The target is the damage-inducible protein DinB from the Bacteroidota/Chlorobiota group.

Target sequence: MKMNTRSDDWFIQLLQYGNWQFDRIYGALQQTNLLDHERVKLLVPHITRSRFMWHSRCTKVEHEQSVTLLPVADTPRQFTYATQLWVDYLTGLDAGIFEIMILYTDAKGNHHHTPLCDIIEQVVNHSTHHLGELVRLIRISGGEPPQTDFIAFSHIYHKEQ

Starting binder sequence: MTPEEVIEIFEALKAEVKLNEKVGAIIVKFKGKEYQLSYPKDKNEVSEEDVKSLLEFLIKQLQ

This is the structural model for those sequences.
């Protein structure tokens, strides 16, 4: 019996949460006419690129999206595509190896070995960090920020048990 | 380097080595820990720099 361990579904849930969170905040930025704002034009492509970059570091598959900043309008589709790449990668791994050490080289040429689970946490926490700044931007512009708490996503995710 | 050549290197250290071709990964188990050397599966070529880095790290564990 292959355990449907927390490691498989848990990390897929985290990555899908990151995507759900992105889509809701992007929608709110669009609704409040903030997509041309300088911070949005910086941060939204940045977190999209970062999601591809970490996948490339884990898989050694090259992505143009990991080195090129996308136009803001392209980011929802590309963020979703990056999530699909992550889910495909995770479903191809053997169960229970999310503490396996991933070897990669950073932009400065330094070598690292880092647990896969920590990398996935970094991917999601990094986008959450930057999206939080954009939530503040929505609020000060007079908009209503969307509900994006992880627990709200958790209720949706487990509804189909 | 080919995945087969890399496997031989780490087996010489008495590591347990598995190949996951589905994702392009060589899993090296050494002294109770597991390490992943990823490679682009369509190129079937593992970075010599990555191999050297892991090899040097594991050799230090023998001292």
């Amino acid at each position: 019996m292959k355990m449907n361990t927390r490691s498989d579904d848990w990390f897929i849930q985290l990555l899908q949460y990151g995507n759900w969170q992105f889509d809701r905040i992007y929608g709110a930025l669009q609704q409040t006419n903030l997509l041309d704002h300088e911070r949005v034009k910086l941060l939204v492509p940045h977190i999209t690129r970062s999601r591809f970059m970490w996948h490339s570091r884990c898989t050694k598959v090259e992505h143009e999206q990991s080195v090129t900043l996308l136009p803001v309008a392209d980011t929802p589709r590309q963020f979703t595509y990056a999530t699909q790449l992550w889910v495909d990668y995770l479903t191809g791994l053997d169960a229970g190896i999310f503490e396996i050490m991933i070897l990669y080289t950073d932009a400065k040429g330094n070598h690292h070995h880092t647990p896969l689970c920590d990398i996935i946490e970094q991917v999601v926490n990094h986008s959450t960090h930057h999206l939080g700044e954009l939530v503040r931007l929505i609020r000060i512009s007079g908009g209503e920020p969307p509900q994006t708490d992880f627990i709200a996503f958790s209720h949706i995710y487990h509804k189909e048990q | 380097m080919t995945p087969e050549e890399v496997i031989e290197i780490f087996e010489a250290l008495k590591a347990e080595v598995k190949l996951n071709e589905k994702v392009g990964a060589i899993i090296v188990k050494f002294k109770g820990k597991e390490y992943q050397l990823s490679y682009p599966k369509d190129k079937n070529e593992v970075s010599e720099e990555d191999v050297k880095s892991l090899l040097e790290f594991l050799i230090k564990q023998l001292q």

All structures and binding outcomes here are predictions, with no measurements behind them.

Does binding get worse or better with the binder mutation E49T?

Most likely neither. E49, on the binder's second helix, rests against target H111, which the shorter threonine only grazes. That contact seems to matter little, and the starting design stays.

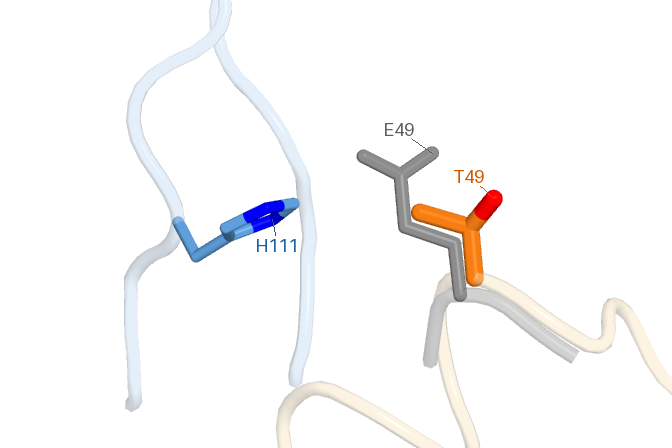
E49T beside target H111, with the old side chain gray, the new one orange and target residues blue. Each close-up shows one of several predicted models, with close polar atoms joined by dashes; the text follows the consensus of the predictions, so the two can differ.

Weaker or stronger: the binder with S53Y?

Stronger, by prediction. On the same helix, serine hardly reaches target H111, whereas tyrosine lies against target L103, H111, H112 and H113 and hydrogen-bonds to H113. Its ring probably covers surface that serine leaves bare. Binder Q36 and L37 also gain contacts with target L103, and binder D50 forms a salt bridge with target K60. S53Y is kept.

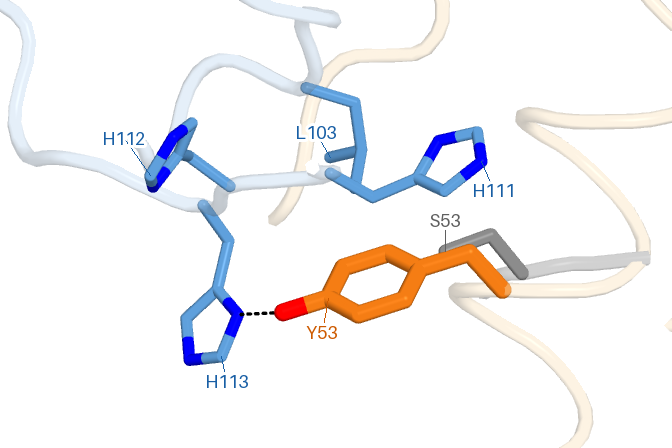
S53Y with target L103, H111, H112 and H113.

Does Q36L/Y53H/F57S weaken binding?

No, predicted binding looks unaffected. On the binder's third strand, L36 cannot make glutamine's hydrogen bond to target Y89. On the helix, H53 retains only target H111, and S57 nearly loses target H113. Binder E49 gains a hydrogen bond to target H111, but the contacts do not fully explain the tie. The mutations are dropped.

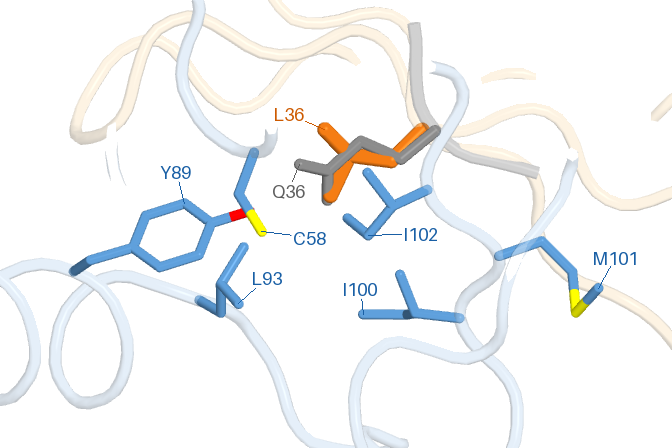
Q36L with target Y89, I100, M101 and I102.

Is E34L/D50E better, worse, or the same as the best design so far?

Better, as modelled, and both mutations are kept. Binder L34, on the third strand, preserves the contacts with target I100 and M101. The longer E50 holds the salt bridge to target K60 while reaching target Y104 and hydrogen-bonding to T105. Binder K18 also pairs with target D94. The extra reach may help, though this round isolates neither mutation.

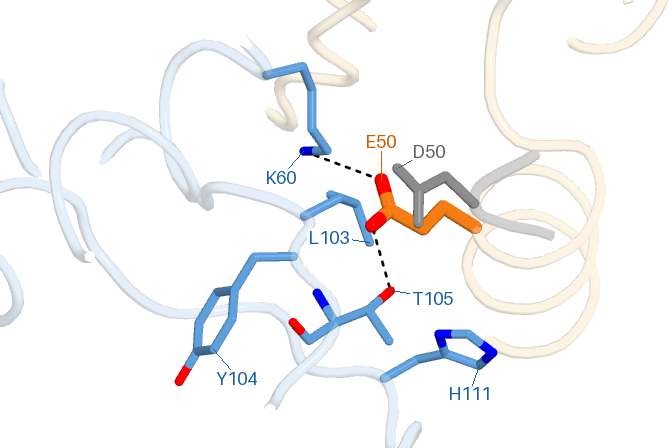
D50E with target K60, Y104 and T105.

What is the net effect of E49K/E50L/Y53H?

A large predicted loss in binding, so none is kept. Nonpolar L50 touches target L103 and Y104 but gives up the bonds to K60 and T105. Binder H53 contacts only target H111, which K49 merely skims. The losses at 50 and 53 may add up.

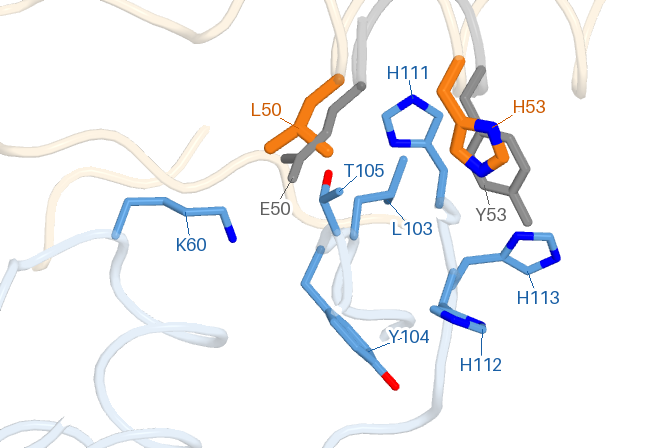
E50L/Y53H with target K60, L103, T105, H111 and H113.

True or false: L34V/S38G/E50R strengthens binding.

False; computed binding gets weaker, and the set is discarded. Binder R50 still hydrogen-bonds to target T105 but brings a positive charge near K60. On the third strand, G38 loses serine's hydrogen bond to the backbone of target C58, while V34 adds contacts with target E99. Repulsion and the lost bond are both plausible causes.

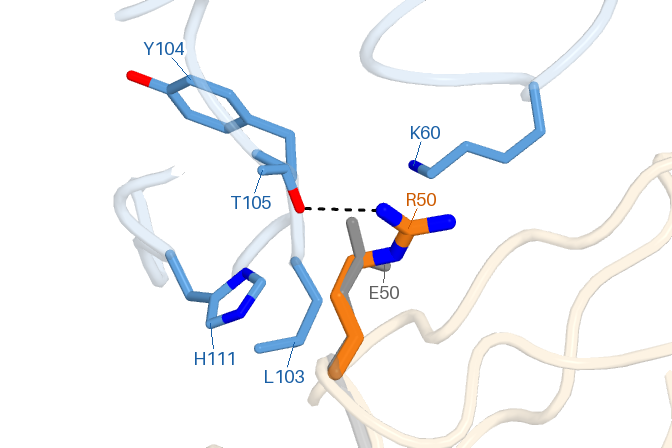
E50R with target K60, L103, Y104 and T105.

Does binding get worse or better with L34M/Y53L/L54F?

Worse, most likely, so nothing carries forward. Binder M34 and the helix residue F54 keep their contacts with target I100 and L103, respectively. L53, however, reaches only target H111 and lacks tyrosine's hydroxyl. That is a likely cost, though the other mutations may contribute.

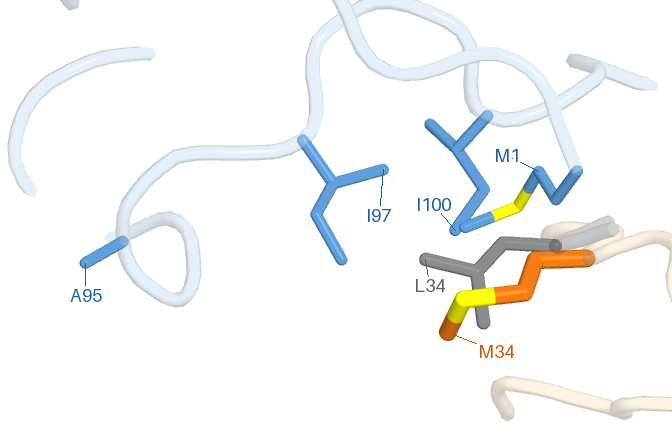
L34M with target A95, I97 and I100.

Weaker or stronger: the binder with E49S/F57H?

Neither, by prediction. Binder H57 lies against target H113 as phenylalanine does, suggesting that another ring can serve, and S49 stays at the fringe of target H111. Binder K18 loses its salt bridge to target D94 at no evident cost. The pair is set aside.

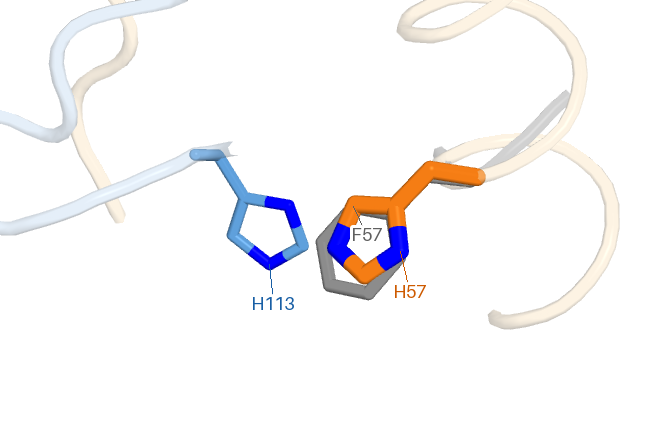
F57H beside target H113.

Does N20S/L34T/F57Y weaken binding?

No, modelled binding looks unchanged. S20, on the binder's first strand, loses a hydrogen bond to target G92. Binder T34 leaves target I100 but retains the backbone bond to M101, and binder Y57 still meets target H113. The lost contacts seem dispensable or compensated. The best design so far stands.

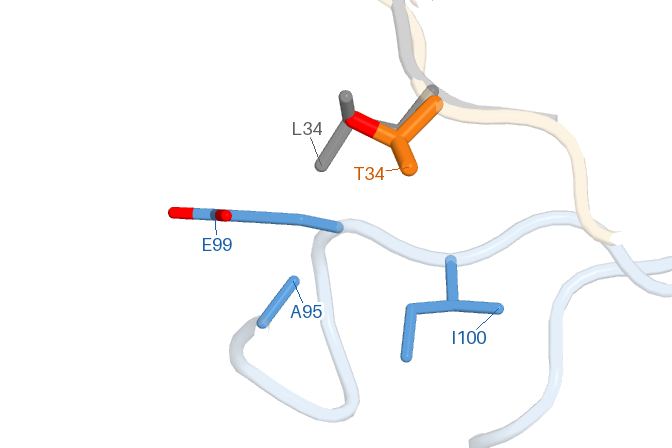
L34T with target A95, E99 and I100.

Is K22R/L34F better, worse, or the same as the best design so far?

About the same, as computed, and it is not adopted. R22, in a binder loop, settles more closely against target G92. F34 makes the same contacts with target I100 and M101 as leucine, so its extra bulk appears to add little.

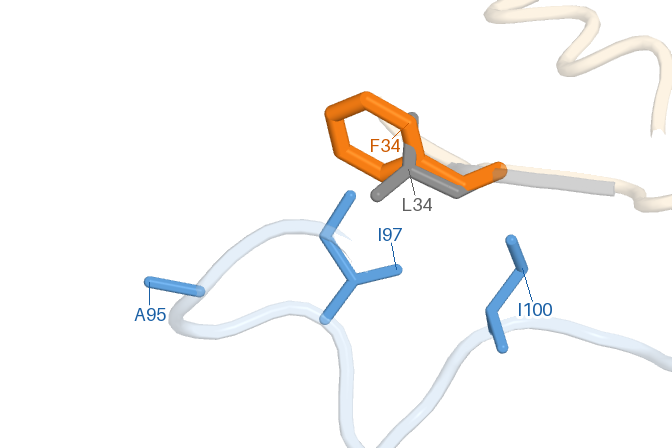
L34F with target A95, I97 and I100.

What is the net effect of Y35R/S38K?

A large predicted loss, and both are dropped. On the binder's third strand, Y35 normally covers target M101 and L103, while S38 hydrogen-bonds to target C58. Long, positive side chains may suit neither that nonpolar patch nor the vicinity of target K60. This is conjecture, since the mutant cannot be placed reliably on the target.

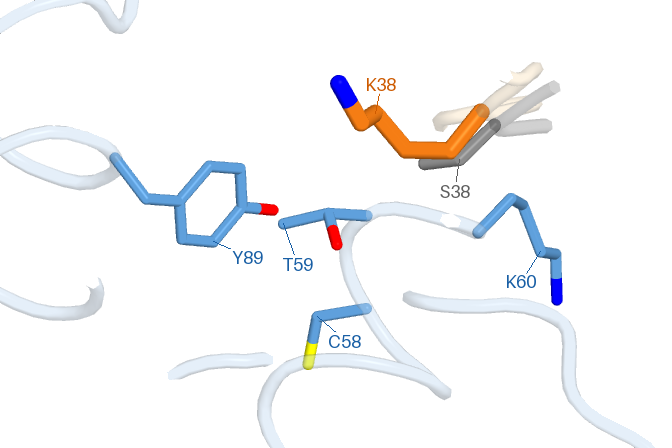
S38K with target C58, T59, K60 and Y89.

True or false: I27V/E45Q/E49S strengthens binding.

True, predicted binding improves, and all three are kept. V27, on the binder's second strand, withdraws from target I100. Binder loop residue 45 has no lasting target contact in either form, and S49 only brushes target H111. These contacts do not explain the gain.

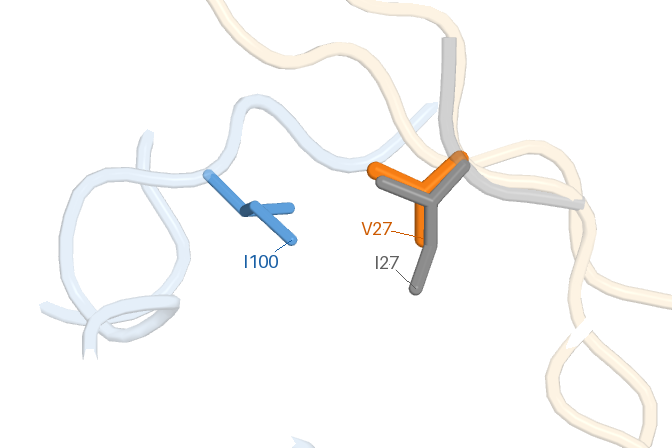
I27V beside target I100.

Does binding get worse or better with L34I/S49D?

Most likely neither, so neither is kept. Binder I34 shifts from target I100 to E99 but preserves the bond to M101, which runs between backbones and needs no particular side chain. Binder D49 remains marginal to target H111.

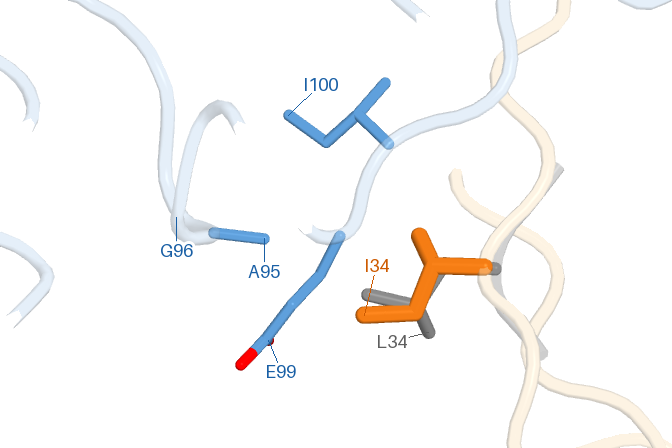
L34I with target A95, G96, E99 and I100.

Weaker or stronger: the binder with S47D?

Neither is expected. Serine in this binder loop makes no persistent target contact, and aspartate only just reaches target T105, probably too lightly to matter. S47 stays.

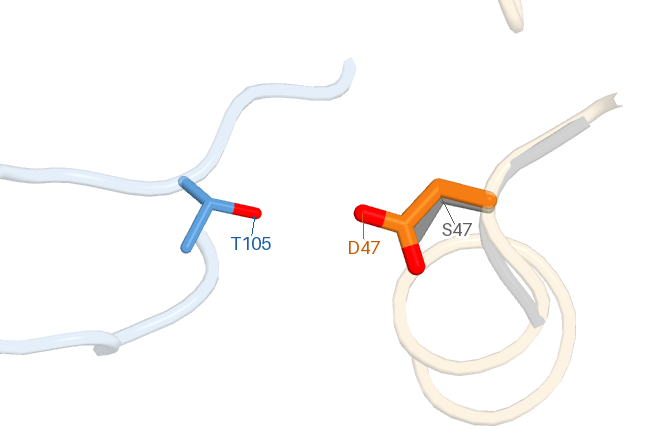
S47D beside target T105.

Does S49D/Y53S weaken binding?

Yes, it is predicted to, and the pair is discarded. Binder S53 touches target H111 but loses L103, H112 and the hydrogen bond to H113. Binder D49 remains peripheral and is tolerated alongside L34I, so losing the tyrosine is the likelier cause.

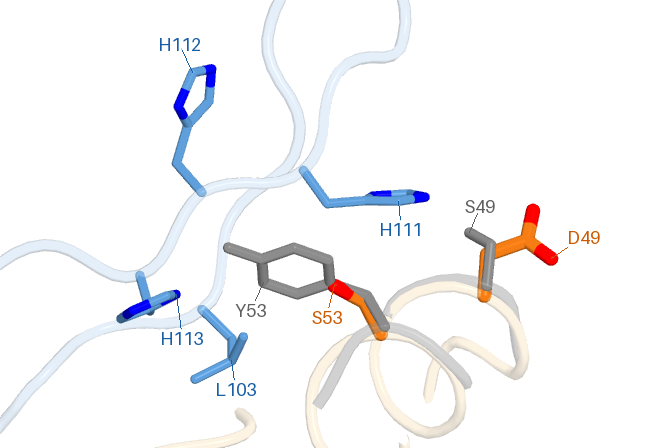
S49D/Y53S with target L103, H111, H112 and H113.

Is V23Y/L34I/Y53E better, worse, or the same as the best design so far?

Worse, as modelled, so it is not kept. Y23, in a binder loop, gains hydrogen bonds to the backbone of target D88 and Y89, and I34 adds target E99. Binder E53 retains only target H111, and the missing ring may outweigh those gains.

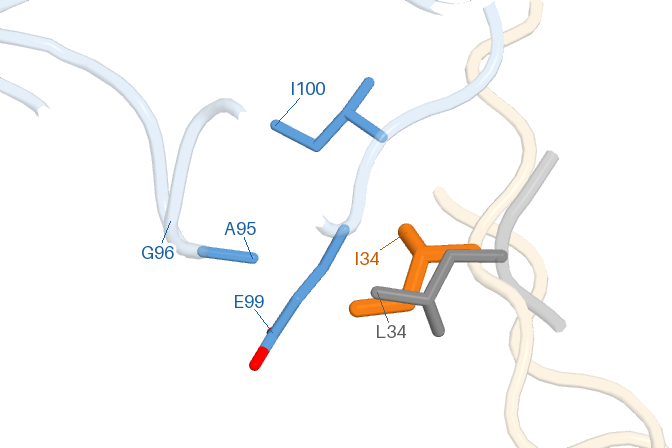
L34I with target E99, I100 and nearby residues.

What is the net effect of Y53R?

A large predicted loss, this time from a single mutation. Despite its length, arginine contacts only target H111, and binder Q36 and L37 lose their hold on target L103. Tyrosine, which stays, appears both to cover its own patch and to support the strand pairing nearby.

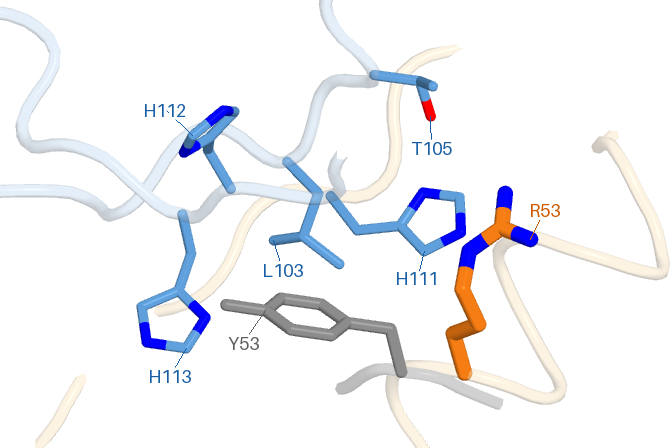
Y53R with target L103, T105, H111, H112 and H113.

Which design is best overall?

It carries I27V/E34L/E45Q/E49S/D50E/S53Y and is predicted to bind far better than the start, with a confidently modelled interface.

Final binder sequence: MTPEEVIEIFEALKAEVKLNEKVGAIVVKFKGKLYQLSYPKDKNQVSESEVKYLLEFLIKQLQ

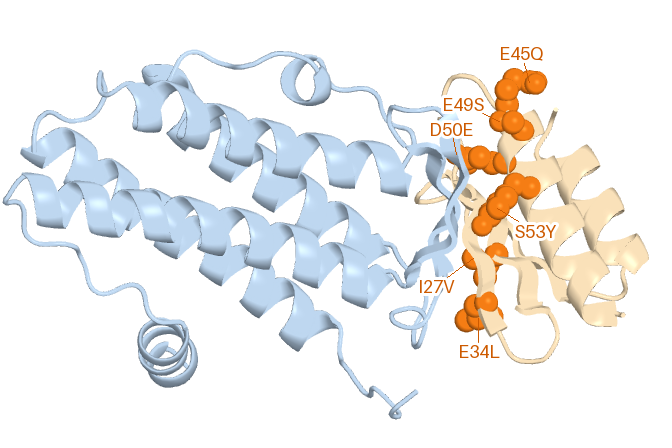
The final complex, with the target pale blue, the binder pale orange and side chains that differ from the start as orange spheres.

What does this target want from a binder?

The predictions favor a binder strand, residues 34 to 38, paired with the backbone of target M101 and L103, beside a helix carrying Y53 and E50. Tyrosine at 53 has the clearest support, spanning target L103 and H111 to H113. Its replacements all lose most of that reach, and all but one histidine-containing variant fare worse. At 50, the predictions favor a long acidic side chain that meets both target K60 and T105, although that evidence comes from combined mutations.

Binder positions 34, 49 and 57 appear tolerant. The predictions favor keeping aromatic Y35 and small, polar S38, and avoiding arginine at 53. Less certainly, they argue against a positive or nonpolar residue at 50 and against positive charges at 35 and 38 together.